# Shaping a minibinder against Bacillus ParB

The target was ParB, a chromosome partitioning protein from Bacillus, and the sequence used may represent one domain of it. The site spanned helices, strands and loops, combining acidic, basic and hydrophobic surfaces.

Target sequence: MNSFFIDIFKVQPSQLFLNNDKIMRLQQTFSPPVFALHTPLPIKQLDDKIIFTDGHTRAYLYWQANIKEIPVYWDDDPLHYDLYKLCVDWCLTEQVFHIGHLQHRILPHSQYETQWIKRCRDAEKSLTNYTLF

Starting minibinder, 89 residues: QLLFDLSKFTNPEDFKFVRRNAMKALKALDNGDKSNYLIYLDKIRRRVNLRFVYDDDDDEDIDLPGVTKEDVKELVKEAKELYKKKFLQ

Modelled complex:
Amino acid sequence: MNSFFIDIFKVQPSQLFLNNDKIMRLQQTFSPPVFALHTPLPIKQLDDKIIFTDGHTRAYLYWQANIKEIPVYWDDDPLHYDLYKLCVDWCLTEQVFHIGHLQHRILPHSQYETQWIKRCRDAEKSLTNYTLF
Amino acid sequence: QLLFDLSKFTNPEDFKFVRRNAMKALKALDNGDKSNYLIYLDKIRRRVNLRFVYDDDDDEDIDLPGVTKEDVKELVKEAKELYKKKFLQ
Repeated sequence: MNSFFIDIFKVQPSQLFLNNDKIMRLQQTFSPPVFALHTPLPIKQLDDKIIFTDGHTRAYLYWQANIKEIPVYWDDDPLHYDLYKLCVDWCLTEQVFHIGHLQHRILPHSQYETQWIKRCRDAEKSLTNYTLF
Repeated sequence: QLLFDLSKFTNPEDFKFVRRNAMKALKALDNGDKSNYLIYLDKIRRRVNLRFVYDDDDDEDIDLPGVTKEDVKELVKEAKELYKKKFLQ
């Protein structure tokens, strides 16, 4: 119900890439040491892992600022299990186990759209099971 | 300009979701619970932007900490009026 702090290294990403344009825009206003100025990040249980369901760019900025414990909340919204599982499996295959592993996966906007967004939309269209978690 | 654009909702449950979380945000604010206030607003933002789930932090145009109590009251009113217009004719 309330926000709490979690070890940033214990949260599994569900995105394989970051958008450089978003990083540059958020760096202008995101102030990691002052947690009260920022919305807590949503996390969710997926099988045996705790994952980010949103906020990978803000999480990366926390990591870049060397903030080990970050403010989070449990995402209780129903989400598409098979899609999130697929995205997490892609991360695991590429050895992306925490947000810091995305440091070499920052793309210009146009490549982020084709290599991540389009990939996810195409994969979603191919899924035949719509279990929610 | 538009803090939360509800015009694209087609499911009555979306309007009910927004109203419930907006009312919870108002209650959190009345109790001085800034953390839960932001959480309930974030749930509304994410519901409104559902098709952007893969594209996180795409809401840089929405300043959740800057959202006022008056903004949330107007959101409740808008959600009720659109629900009535679309489903209770």

All structures and binding effects here are computed predictions, and none was measured. Each variant was made from the running best and compared with it. Target residues are labelled as such; all others belong to the binder.

## 1. L2P

In silico, L2P left affinity about the same. Neither leucine nor proline at this loop position made lasting contact with the target, and the starting design remained the running best.

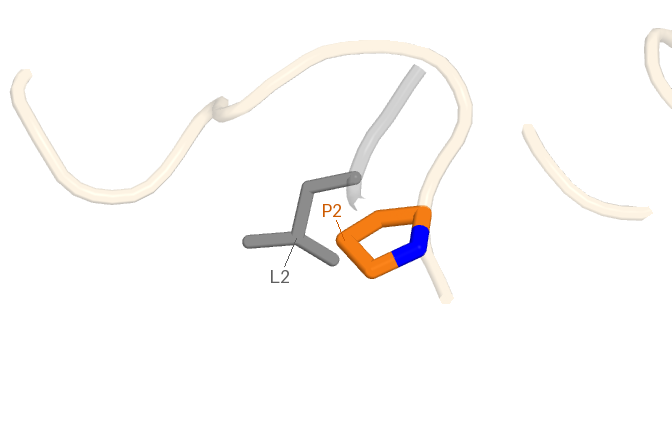
L2P, with the old side chain gray and the new orange; target residues, blue in other close-ups, are too distant to appear. Each close-up shows one of several predicted models, with close polar atoms joined by dashes; the description keeps to bonds found in a majority of the models.

## 2. L38K+K43F+R46Y+D57Y

L38K+K43F+R46Y+D57Y appeared to hurt predicted binding severely and was discarded. In helix 2, L38 had touched target T39, while K43 and R46 formed salt bridges with target aspartates; loop residue D57 had paired with target R58. The variant could not be placed reliably. Lost charge pairing is a plausible cause, though no replacement was isolated.

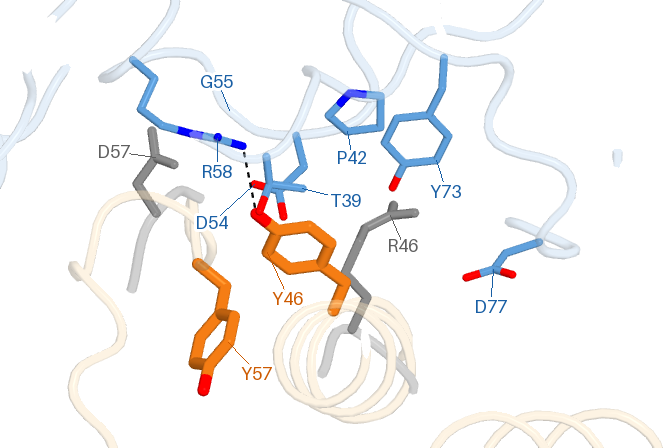
R46Y and D57Y near target D54, R58 and D77.

## 3. N36I+L38Y+D57E+L64I

N36I+L38Y+D57E+L64I was predicted to be highly unfavorable for binding and was dropped. Originally, N36 hydrogen-bonded to target N2, both helical leucines rested against target T39, and D57 engaged target T57 and R58. No dependable binding arrangement emerged, so the contacts could not identify which replacement mattered.

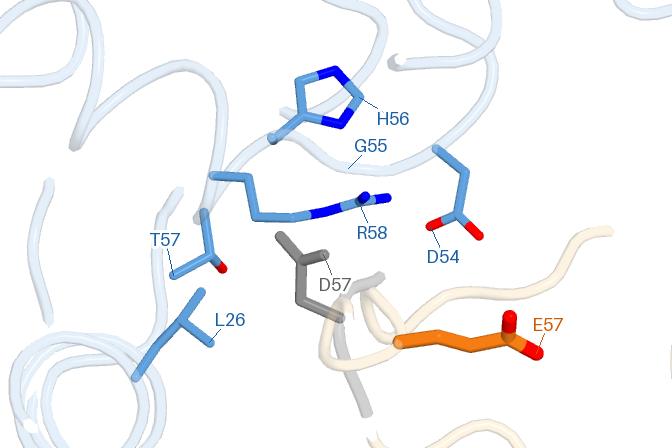
D57E beside target D54, T57 and R58.

## 4. L38F+I39L+D42K+L64V

The L38F+I39L+D42K+L64V variant showed greatly reduced binding in the model and was set aside. The original helical residues had together covered target S3, T39, P40 and Y73. The variant's placement was uncertain; reshaped hydrophobic side chains, the charge reversal at position 42, or both may have spoiled the fit.

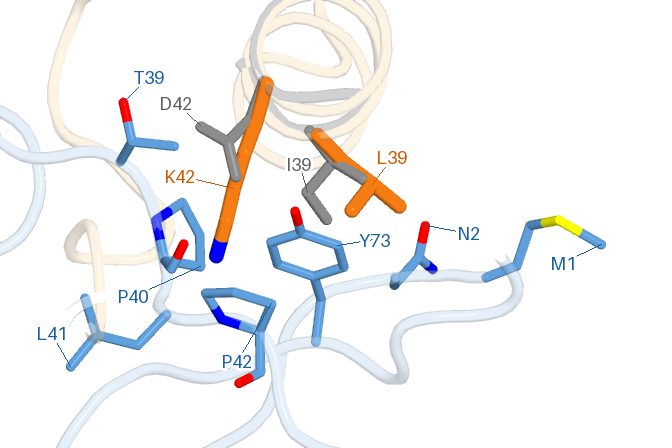
I39L and D42K, overlaid on the earlier design's pose, near target T39, P40 and Y73.

## 5. D42W

For D42W, predicted affinity declined steeply from the running best, which was retained. D42 in helix 2 had touched target T39 and hydrogen-bonded to target Y73. Tryptophan yielded no trustworthy complex, suggesting that its large ring was hard to accommodate there.

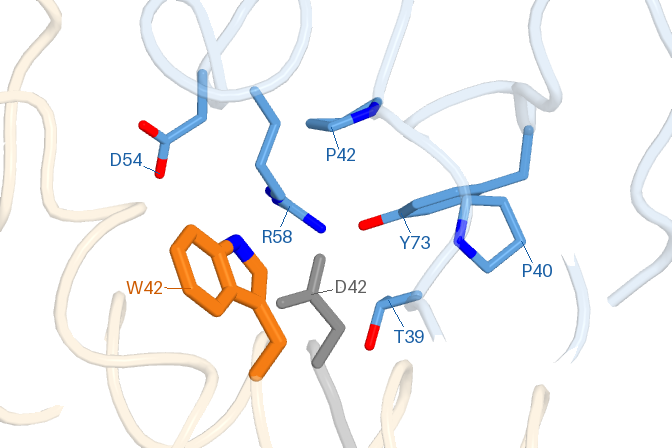
D42W near target T39, P40 and Y73.

## 6. Y54L

In silico, Y54L lowered affinity, so tyrosine stayed. This loop residue had lain against target L83, I117, C120 and R121 and hydrogen-bonded to target E124 and, through its backbone, target W116. Leucine instead met target Y84 and C87. It probably lacked the reach and flat surface needed to cover the original patch.

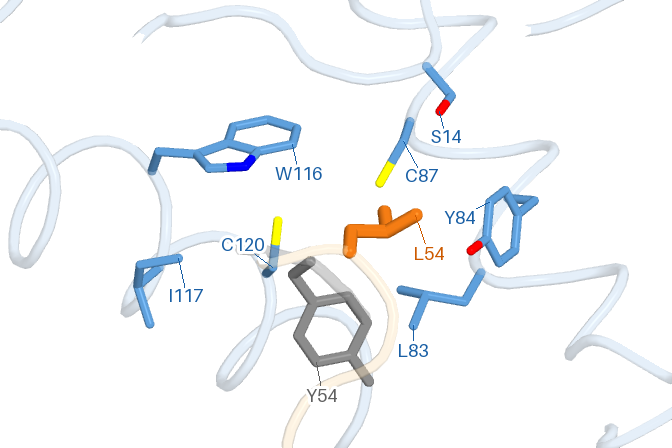
Y54L among target L83, Y84, C87, W116 and I117.

## 7. K43R

K43R seemed to weaken predicted binding and was not kept. K43 in helix 2 had formed salt bridges with target D76 and D77; arginine kept only the latter and touched target M1. R51 also gained a bridge to target D54. Since the charge was conserved, side-chain geometry apparently mattered.

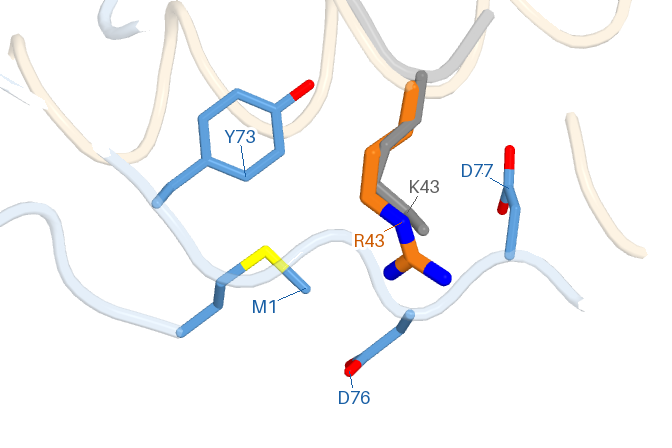
K43R near target M1, D76 and D77.

## 8. S35T+V48L+D57T+I62K

S35T+V48L+D57T+I62K was roughly neutral for predicted binding and was not adopted. Position 35 traded a hydrogen bond to target S3 for packing against target P40, K62 in helix 3 reached target T29, and position 48 remained uninvolved. T57 hydrogen-bonded to target D54 but gave up aspartate's bridge to target R58, and R45 lost its bridge to target D54. Gains and losses may have cancelled.

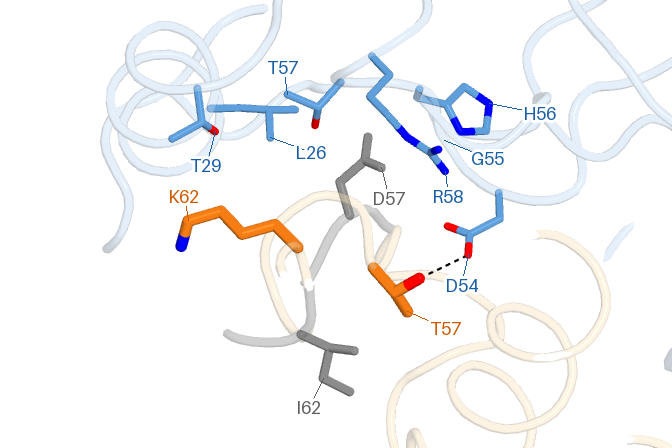
D57T and I62K near target T29, D54 and R58.

## 9. R46E

The R46E variant showed far weaker computed binding and was rejected. From helix 2, R46 had formed salt bridges with target D54, D75 and D77. Glutamate gave no reliable placement, most likely because a negative side chain would be repelled by this acidic cluster.

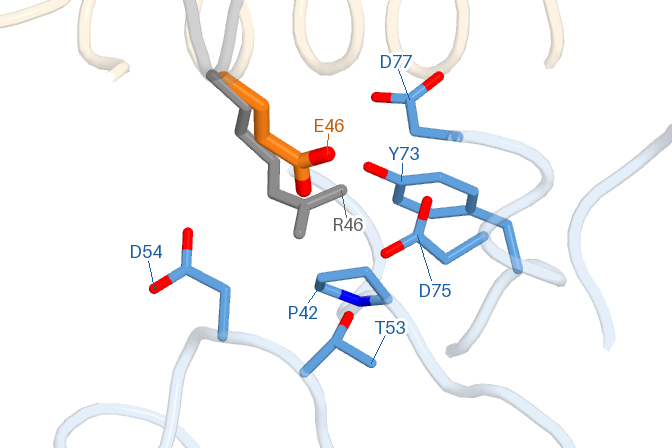
R46E, overlaid on the earlier design's pose, near target D54, D75 and D77.

## 10. F17Y+D42S+V53M+D57T

With F17Y+D42S+V53M+D57T, predicted affinity improved, and the variant became the running best. Y17 in helix 1 added a hydrogen bond to target D77, which phenylalanine had only touched. S42 kept contact with target T39 but lost the bond to target Y73. In the loop, M53 extended valine's contact with target Y84 to target L79 and H80, while T57 again removed a negative charge beside target D54. Broader packing and less repulsion may both have helped, but the credit could not be divided.

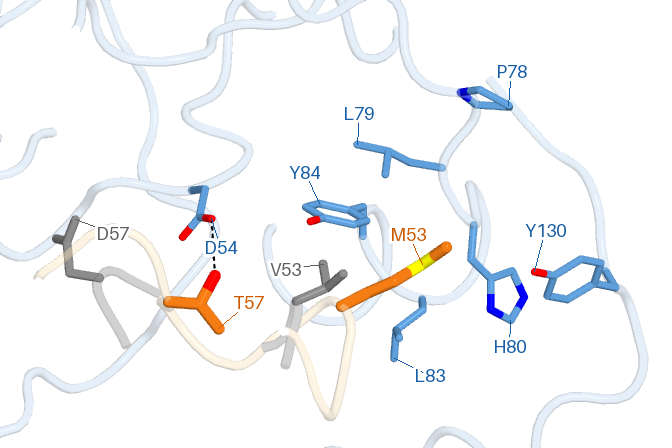
D57T and V53M near target D54, L79, H80 and Y84.

## 11. N36M

In silico, N36M reduced affinity, and asparagine was retained. N36 in helix 2 had rested against target M1 and hydrogen-bonded to its backbone. Methionine only grazed target N2 and Y73, and I39 also lost contact with target M1. The amide probably helped secure this end of the target chain.

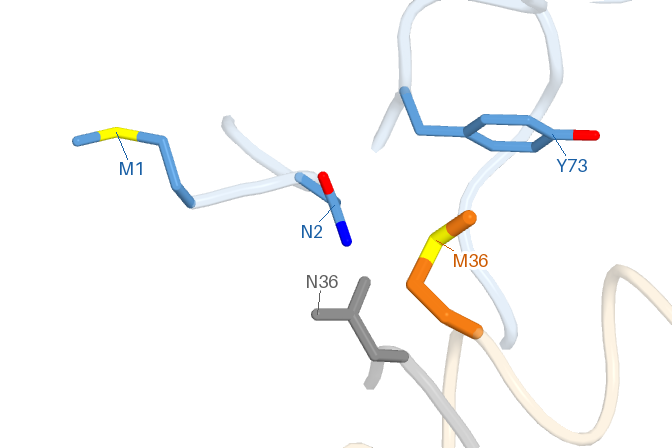
N36M near target M1, N2 and Y73.

## 12. S35T

S35T appeared to help predicted binding and was carried forward. As in variant 8, this helix 2 position exchanged its hydrogen bond to target S3 for contact with target P40; meanwhile, S42 lost contact with target T39. Threonine's extra methyl group plausibly suited the proline ring. Earlier, the accompanying replacements or the different background may have hidden the benefit.

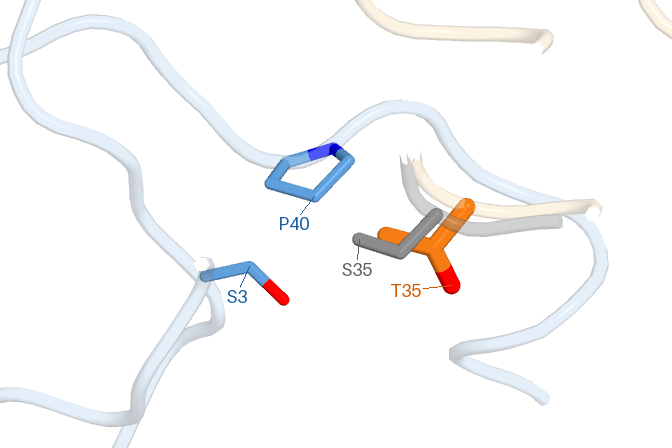
S35T beside target S3 and P40.

## 13. D56N

D56N was predicted to be essentially neutral for binding, so aspartate stayed. Both loop residues hydrogen-bonded through their backbones to target Q15 and K22, and also bonded to target G55 and H56. Asparagine added a bond to target Q15 and removed a like charge near target D54. The shared network perhaps mattered more than charge.

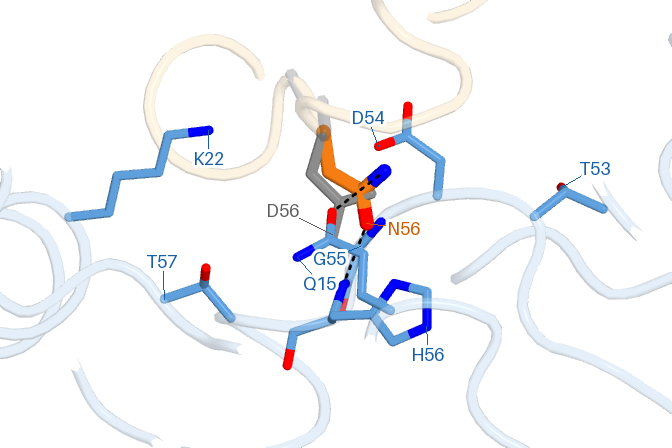
D56N among target Q15, K22, D54, G55 and H56.

## 14. R46I

The R46I variant showed reduced binding in the model and was dropped. Arginine's salt bridges to target D75 and D77 gave way to simple contact with target D54, although K43 picked up a bridge to target D75. Together with R46E, this suggested that position 46 needed a positive charge: removing it hurt, and reversing it had hurt more.

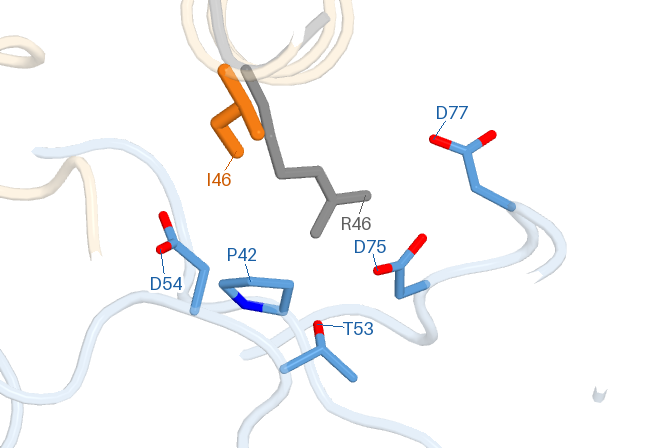
R46I near target D54, D75 and D77.

## 15. L38A+R51K+M53L+D58E

For L38A+R51K+M53L+D58E, computed affinity fell below that of the running best, which stood. A38 still touched target T39, but K51 lost arginine's bridge to target E113. Of methionine's partners, target L79, H80, L83 and Y84, leucine kept only target L83. Position 58 in helix 3 turned from target T57 and R58 toward target K22 and R25. The thinner loop contacts may have contributed, though the effects were inseparable.

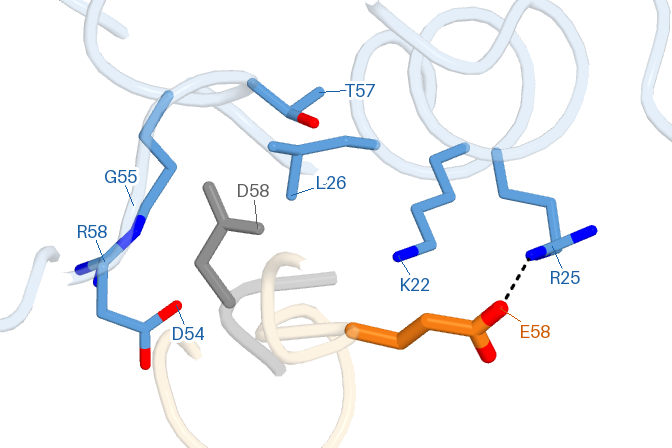
D58E near target K22, R25, T57 and R58.

## 16. F52Y

In silico, F52Y made little difference to affinity and was not retained. Both rings at this loop position lay against target I117 and R121. Tyrosine added a hydrogen bond to target R121, which may merely have replaced bonds to water.

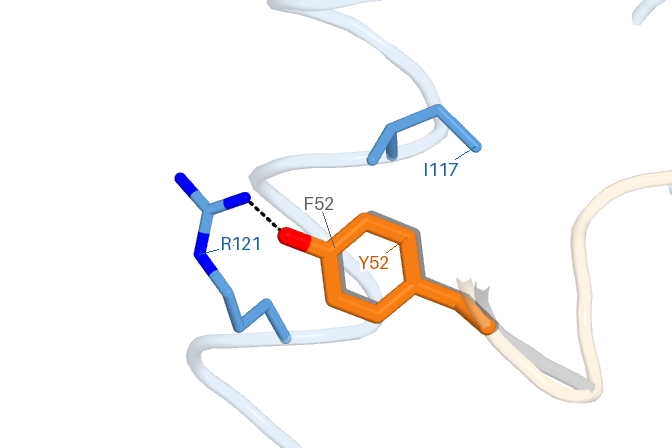
F52Y beside target I117 and R121.

## 17. L88S

L88S seemed to strengthen predicted binding and joined the running best. Neither residue at this loop position near the binder's C-terminus made sustained contact with the target. Elsewhere, D56 gained a salt bridge to target K22 and lost hydrogen bonds to the target's G55 backbone and H56 side chain. These contacts did not clearly explain the gain.

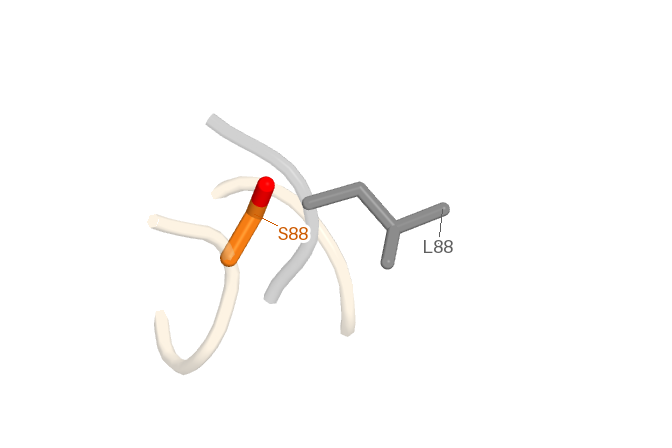
L88S, with no target residue near enough to be drawn.

## 18. R46Q+R51V+Y54W+D58N

R46Q+R51V+Y54W+D58N was strongly unfavorable for modelled binding and was discarded. Replacing the arginines removed bridges to target D75, D77 and E113. W54 kept only target I117 from tyrosine's broad patch, and N58 lost aspartate's hold on target T57. The binder also shifted on the target, probably because several anchors weakened together.

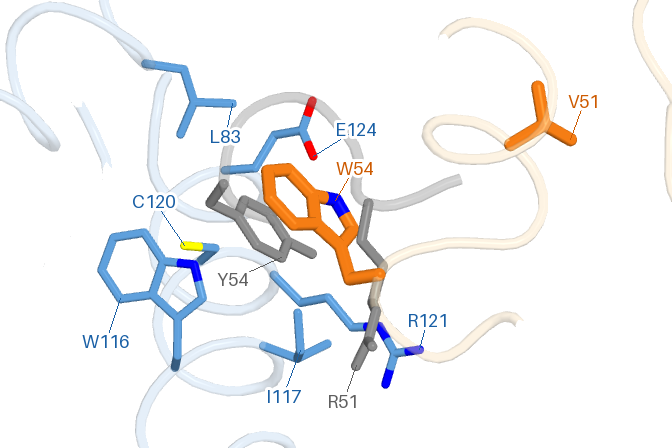
Y54W and R51V, with the old binder overlaid on the new pose, near target W116, I117 and R121.

## What the target wants from a binder

The overall best design carried F17Y+S35T+D42S+V53M+D57T+L88S. It was predicted to bind far better than the starting design, and its interface was modelled with confidence.

Final sequence: QLLFDLSKFTNPEDFKYVRRNAMKALKALDNGDKTNYLIYLSKIRRRVNLRFMYDDTDDEDIDLPGVTKEDVKELVKEAKELYKKKFSQ

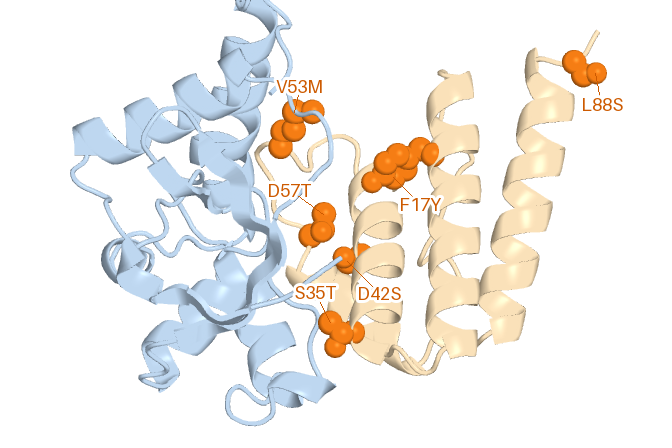
The final complex, with the target pale blue, the binder pale orange and side chains that differ from the start as orange spheres.

The predictions favor positive side chains facing target D75, D76 and D77, specifically lysine at binder position 43 and arginine at 46. Along the same helix, they favor threonine at 35 against target P40 and asparagine at 36 against target M1.

In the loop, they favor tyrosine at 54 across target L83, W116, I117 and C120. Position 56 accepted aspartate or asparagine, and 52 accepted phenylalanine or tyrosine. Y17, S42, M53 and T57 were favored only as a group, and S88 for unclear reasons. R51 paired with target E113 but was never tested alone.

The predictions argue against removing or reversing the charge at 46, placing a bulky ring at 42, and using methionine at 36 or leucine at 54. They also caution against assuming that equal charge means equal fit, since even arginine was a poorer match than lysine at 43.